# Designing a nanobody against a DUF3052 protein

The target is a DUF3052 domain-containing protein from Actinomycetes.

Target sequence: MAGYSGTPLVRKLGIKDDHLVLLDRAPGDFELGATTARVVRRLPASGLDVTLTFQTRLVDLGSRLPTLFERTVTAGMVWTCWPKKAAQRQLGIVSDLDDGVVRELGLRLGWVDVKVAAIDDTWSGLKFVRRLADR

Starting nanobody, numbered sequentially along the chain: QVQLVETGGGLVQPGGSLRLSCTASGFTLRNYDMHWVRQAPGKGLEWLSGILSVKGLIFYADSVKGRFTISRDNAKNTLYLQMNSLQPDDTAVYFCAKKDPDDDYPSYDYWGQGTQVTVSS

Predicted complex (target, then binder):
Amino acid sequence: MAGYSGTPLVRKLGIKDDHLVLLDRAPGDFELGATTARVVRRLPASGLDVTLTFQTRLVDLGSRLPTLFERTVTAGMVWTCWPKKAAQRQLGIVSDLDDGVVRELGLRLGWVDVKVAAIDDTWSGLKFVRRLADR
Amino acid sequence: QVQLVETGGGLVQPGGSLRLSCTASGFTLRNYDMHWVRQAPGKGLEWLSGILSVKGLIFYADSVKGRFTISRDNAKNTLYLQMNSLQPDDTAVYFCAKKDPDDDYPSYDYWGQGTQVTVSS
């Protein structure tokens, strides 16, 4: 039962029924919500439509993003998620990430930032996609 | 066979400098993410710096930013850590490490035997 909220997270993230979705390094208690999309937690060889990657350190994000995009279809997206400042304090999470540094890193790697969204009470996310010229 | 060999450690006075080297064999260093980590006596591993294969992006821990410089010489297949303004808190065994980008930190594929750095007045 549940599913109560304003816009469901699945819709907010642009997840569709025919998508392959990766929850990359997600907390064990993270819940995406009801969906008919194929949701996996292990990195597939290719064919990703949507990834949520959960990171706390900038160097780890920089290391992970190129692999995620290589495995993502041309029109796909990667939501880079980092802990909100309040959650860092409340939960004792050490992180060097915020929206500015995440955005700057994605742009240096050649991706296009599209929008920021709250993922849940703990995590914020920034959506990245490929530049059309890089295809 | 993959091998990493760290050298360049030693005893140095506070404020001093050392340059560490890490020579790689069995793989081409430029194609992987390479890191420096250290372990002080009685403590866990502390990540210090990394240089990524993608565009050569370089990152530092706040504790060493401005004092340490990571670099590599691809012709010699060698990673370096220039350490300046050393303080007693920098005393540790220093390791270089190779990371598979598909693995989570701190899951490093390989690391060397380490080189001891001792900063003592």
């Amino acid at each position: 039962m549940a599913g109560y909220s304003g816009t469901p997270l699945v819709r907010k993230l642009g997840i569709k029924d025919d998508h392959l979705v990766l929850l990359d390094r997600a907390p064990g208690d993270f819940e995406l919500g009801a969906t008919t999309a194929r949701v996996v937690r292990r990195l597939p060889a290719s064919g990703l439509d949507v990834t949520l990657t959960f990171q706390t350190r900038l160097v780890d994000l920089g290391s992970r993003l190129p692999t995620l995009f290589e495995r993502t279809v041309t029109a796909g997206m990667v939501w880079t998620c980092w802990p909100k400042k309040a959650a860092q304090r409340q939960l004792g999470i050490v992180s060097d990430l915020d929206d500015g540094v995440v955005r700057e890193l994605g742009l240096r790697l050649g991706w296009v930032d599209v929008k920021v969204a709250a993922i849940d009470d703990t995590w914020s996310g920034l959506k990245f996609v490929r530049r059309l010229a890089d295809r | 066979q993959v091998q990493l060999v760290e050298t360049g450690g030693g005893l140095v006075q506070p404020g001093g400098s050392l340059r560490l080297s890490c020579t790689a064999s069995g793989f081409t260093l430029r194609n992987y993410d390479m890191h420096w980590v250290r372990q002080a006596p009685g403590k866990g591993l502390e990540w210090l710096s990394g240089i990524l294969s993608v565009k050569g992006l370089i990152f530092y821990a706040d504790s060493v930013k401005g004092r340490f410089t990571i670099s590599r010489d691809n012709a010699k297949n060698t990673l370096y850590l220039q350490m300046n303004s050393l303080q007693p808190d920098d005393t540790a065994v220093y390791f270089c490490a190779k990371k598979d980008p598909d693995d989570d930190y701190p899951s490093y594929d390989y690391w060397g035997q380490g080189t001891q750095v001792t900063v003592s007045s």

All structures and binding effects described here come from calculation rather than experiment.

## Trial 1

The binder's Lys99, in CDR3, forms a salt bridge with target Asp60. What does glutamate in its place do?

Prediction: The modelled interface deteriorates sharply, with no reliable pose. Glutamate probably turns attraction to Asp60 into repulsion. The starting design remains the template, the best design so far, on which each change is made.

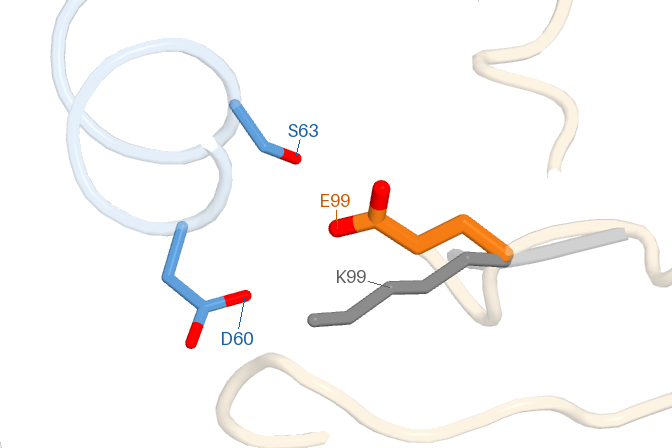
Glutamate (orange) in place of Lys99 (gray), overlaid on the template's pose, with target Asp60 and Ser63 (blue). In every panel, a dashed line is a polar contact in that particular model; some don't hold up in repeat predictions, and the text doesn't count them.

## Trial 2

Binder Asp33 hydrogen-bonds to target Ser63, while Asp104 grazes target Arg25. What follows from asparagine in place of Asp33 and glycine in place of Asp104?

Prediction: The pair comes out behind, and its placement is uncertain. An altered hydrogen bond or a looser CDR3 could be responsible.

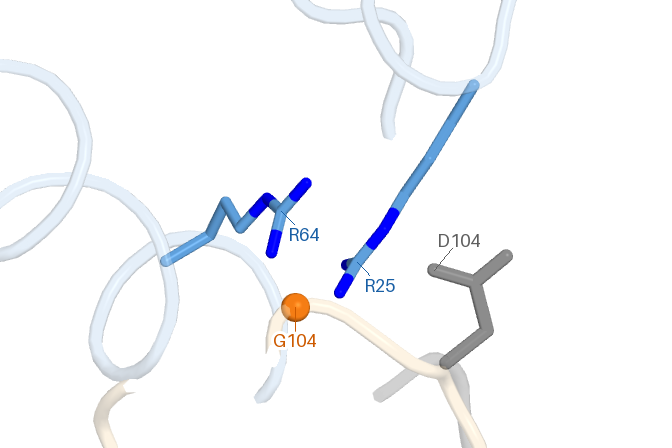
Glycine in place of Asp104, overlaid on the template's pose, with target Arg25 and Arg64.

## Trial 3

Binder Val54 rests against target Pro66, and the backbone of binder Pro101 hydrogen-bonds to target Arg64. How do alanine in place of Val54 and leucine in place of Pro101 fare?

Prediction: The calculation strongly disfavors them and finds no dependable pose. Alanine offers less nonpolar surface, and losing proline may relax a loop shape that presents the backbone to the target.

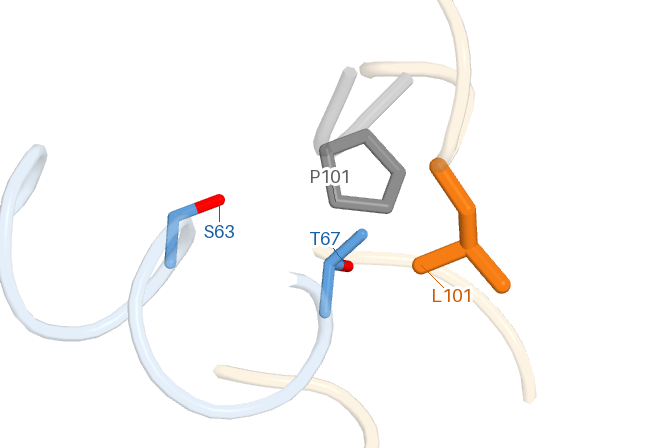
Leucine in place of Pro101, overlaid on the template's pose, with target Ser63 and Thr67.

## Trial 4

The binder's Phe59, in CDR2, lies against Leu58 and Val59 of a target helix. What about tryptophan in its place?

Prediction: Predicted affinity falls steeply, and the binding position becomes unclear. This hydrophobic patch may have room for a phenyl ring but not the bulkier indole.

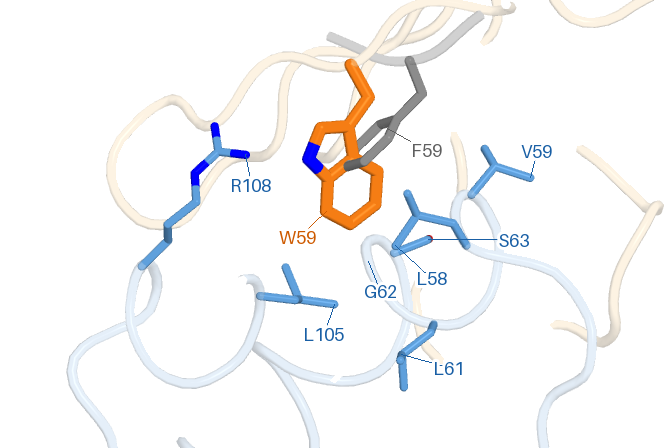
Tryptophan in place of Phe59, with target residues including Leu58, Val59 and Leu105.

## Trial 5

What does alanine in place of binder Val54, which touches target Pro66, do alone?

Prediction: It is expected to hurt, and no trustworthy pose emerges. Valine's branched side chain probably covers the proline ring better. The loss is smaller than in trial 3, suggesting that replacing Pro101 adds its own cost there.

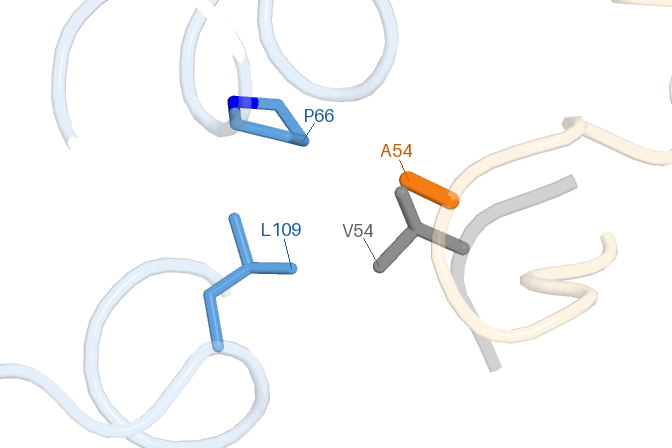
Alanine in place of Val54, with target Pro66 and Leu109.

## Trial 6

Binder Lys55 hydrogen-bonds to the backbone of target Arg108, and binder Tyr105 brushes target Arg57 and Asp60. What happens with glycine in place of Lys55 and lysine in place of Tyr105?

Prediction: The modelled interface deteriorates, leaving the pose in doubt. Glycine cannot supply lysine's side-chain bond, and the new lysine may be repelled by target Arg57, but the effects cannot be separated.

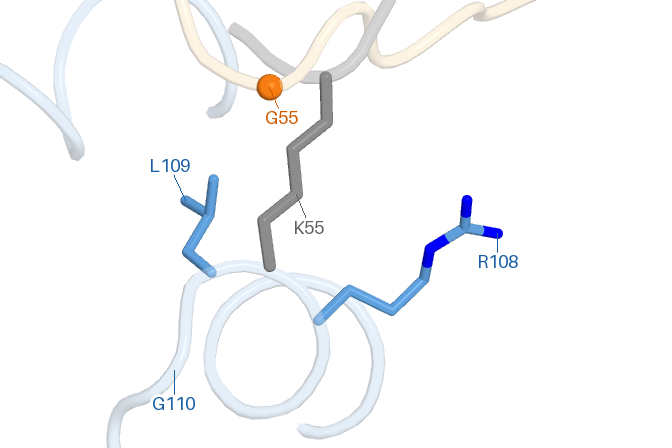
Glycine in place of Lys55, with target Arg108, Leu109 and Gly110.

## Trial 7

With the same contacts at stake, how does the binder fare with asparagine in place of Lys55 and phenylalanine in place of Tyr105?

Prediction: This pair is also disfavored, again without a settled pose. Both variants lose lysine's reach at position 55 and tyrosine's hydroxyl at 105, so either loss might matter.

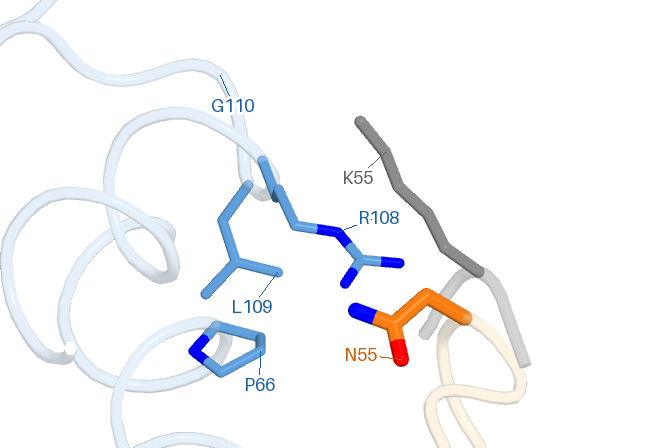
Asparagine in place of Lys55, with target Pro66, Arg108, Leu109 and Gly110.

## Trial 8

Binder Lys99 pairs with target Asp60, whereas binder Pro106 has no lasting target contact. What comes of histidine in place of Lys99 and valine in place of Pro106?

Prediction: The modelled interface improves, and both changes enter the template. His99 only skims target Ser63, but Val106 settles against target Arg25 and Asp60. Binder Asp104 also gains hydrogen bonds, from its backbone to target Arg25 and to the backbone of target Leu43. A better-seated CDR3 may outweigh the lost salt bridge, though neither change can be credited alone.

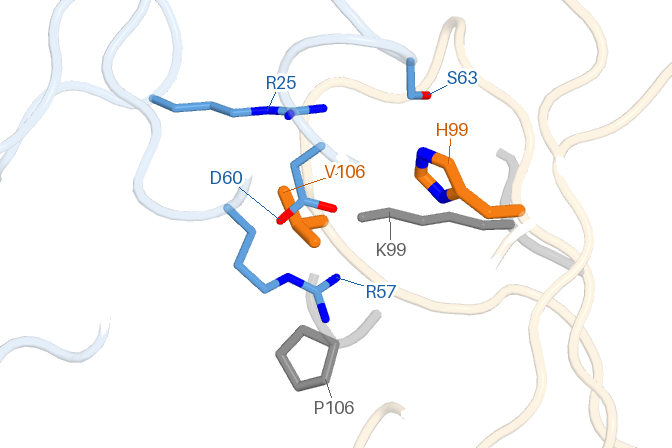
Histidine in place of Lys99 and valine in place of Pro106, with the old binder overlaid on the new pose, beside target Arg25, Arg57, Asp60 and Ser63.

## Trial 9

Binder Tyr108 makes only glancing contact with target Arg57. What does histidine in its place do?

Prediction: The variant comes out far behind and cannot be placed with confidence. So light a contact does not explain so large a loss; perhaps tyrosine supports the shape of CDR3.

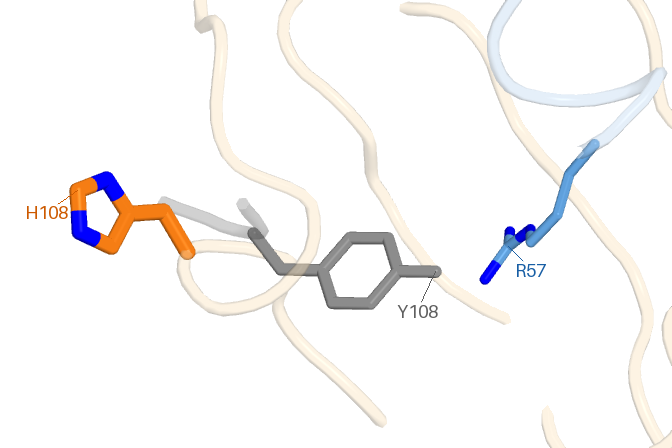
Histidine in place of Tyr108, with target Arg57.

## Trial 10

Binder Asn31, in CDR1, has no consistent contact with the target. What about serine in its place?

Prediction: Predicted affinity is essentially unchanged, and the template keeps asparagine. Serine finds no steady partner either, which probably explains the tolerance.

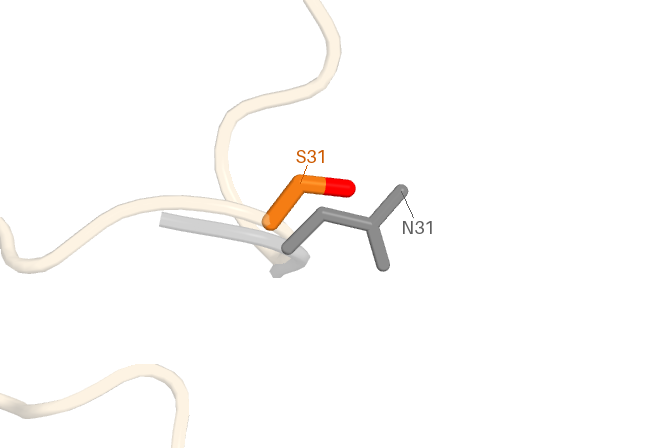
Serine in place of Asn31, with no target residue near enough to draw.

## Trial 11

The backbone of binder Asp103 hydrogen-bonds to target Arg25 and Arg64. Its neighbor Asp104 bonds to target Arg25 and Leu43, leans on Arg42 and forms a salt bridge with Arg64, though it lies near the target's like-charged Asp24. What results from glutamate in place of Asp103 and tyrosine in place of Asp104?

Prediction: The changes are expected to hurt badly, and the pose is unresolved. Tyrosine probably disrupts the polar network around the small aspartate, although glutamate may share the blame.

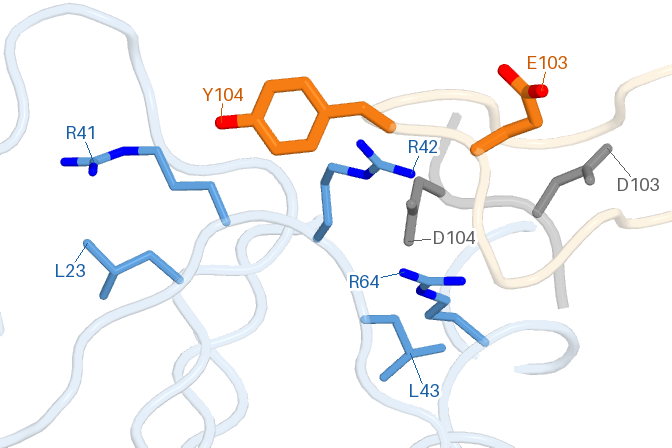
Glutamate in place of Asp103 and tyrosine in place of Asp104, with target residues including Arg42, Leu43 and Arg64.

## Trial 12

Binder Asp103 meets target Arg25 and Arg64 through its backbone. How does serine in its place fare?

Prediction: The calculation strongly favors serine, which joins the template. The same backbone bonds persist, so the contacts do not explain the gain. A small neutral residue may ease repulsion between the binder's neighboring aspartates.

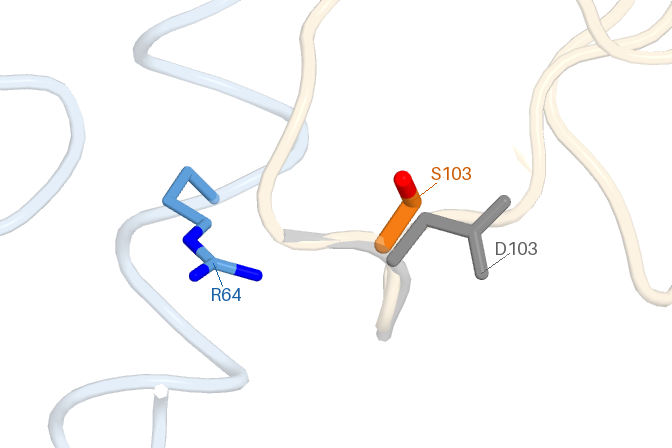
Serine in place of Asp103, with target Arg64.

## Trial 13

What happens with serine in place of binder Asp33, the hydrogen-bond partner of target Ser63?

Prediction: Predicted affinity falls sharply, with no convincing pose. Serine may be too short to keep the bond. Asparagine also features in a losing pair in trial 2, consistent with a preference for the carboxylate.

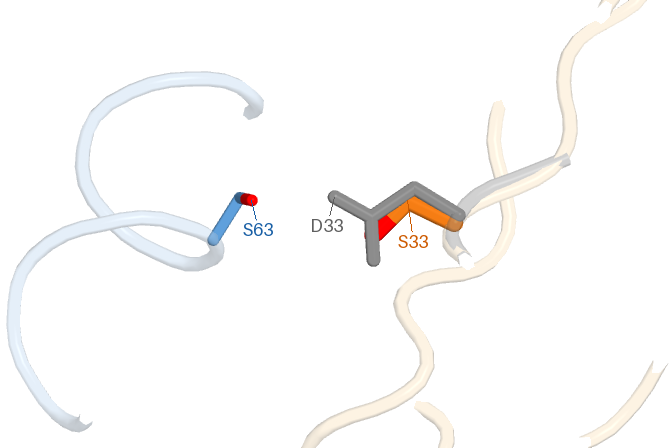
Serine in place of Asp33, overlaid on the template's pose, with target Ser63.

## Trial 14

Binder Ser53, in CDR2, makes no sustained target contact. What does lysine in its place do?

Prediction: The variant comes out ahead and becomes the template. Lys53 has no stable target partner either, but the backbone of binder Gly56 gains a hydrogen bond to target Arg108, and binder Leu57 now meets target Gly62. The benefit appears indirect, perhaps through a shift in CDR2.

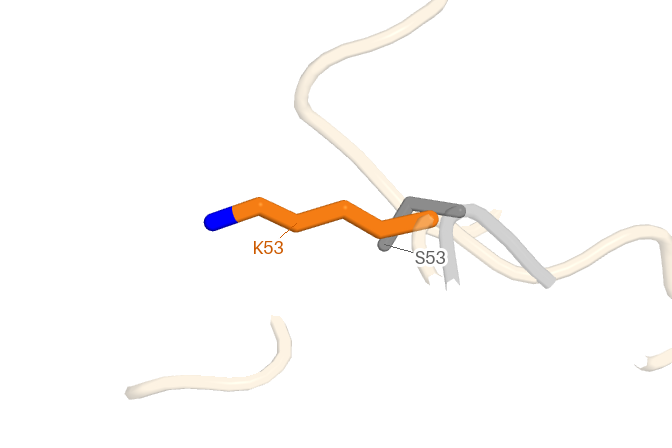
Lysine in place of Ser53, with no target residue near enough to draw.

## Trial 15

Binder Leu57 nestles against target Gly62 and Arg108. What about aspartate in its place?

Prediction: The modelled interface deteriorates severely and lacks a clear pose, so leucine stays. Despite the nearby arginine, this site seems to need nonpolar packing, and burying a charge against the helix would be costly.

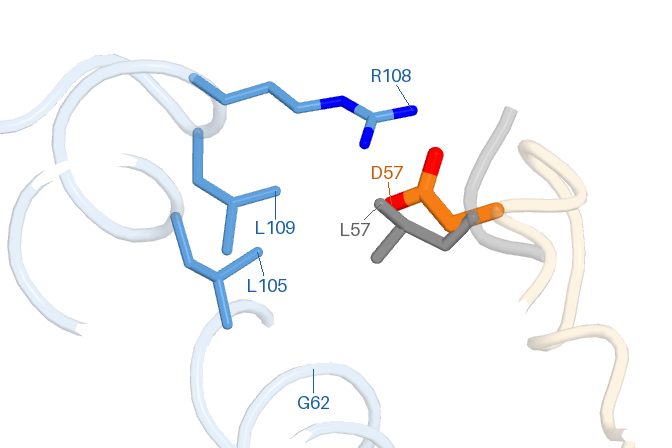
Aspartate in place of Leu57, overlaid on the template's pose, with target Gly62, Leu105, Arg108 and Leu109.

## What does this target want from a binder?

The best design carries Lys53, His99, Ser103 and Val106, and comes out far ahead of the start in the prediction, with a confidently modelled interface.

Final sequence: QVQLVETGGGLVQPGGSLRLSCTASGFTLRNYDMHWVRQAPGKGLEWLSGILKVKGLIFYADSVKGRFTISRDNAKNTLYLQMNSLQPDDTAVYFCAKHDPDSDYVSYDYWGQGTQVTVSS

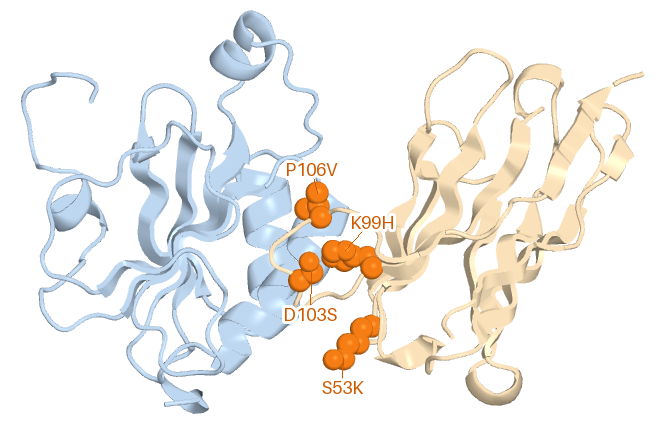
The final complex, with the target pale blue, the binder pale orange and the changed side chains as orange spheres.

The predictions favor well-fitted nonpolar side chains against the target's helices. Binder Trp47, Leu52, Val54, Leu57 and Phe59 cover a surface that includes target Leu58, Val59, Gly62, Pro66 and Arg108, while binder Asp33 bonds to target Ser63.

In CDR3, they favor backbone hydrogen bonds from positions 101 to 104 to target Arg25 and Arg64. Binder Asp102 pairs with target Arg71, and Asp104 with target Arg42 and Arg64, but neutral serine is preferred between them. Valine at binder position 106 is favored together with histidine at 99.

The calculations argue against shrinking binder Val54, enlarging Phe59, placing an acid at 57 or 99, or putting serine at 33 or histidine at 108. Replacing Lys55, Pro101, Asp104 or Tyr105 also looks risky, though that evidence comes only from paired changes.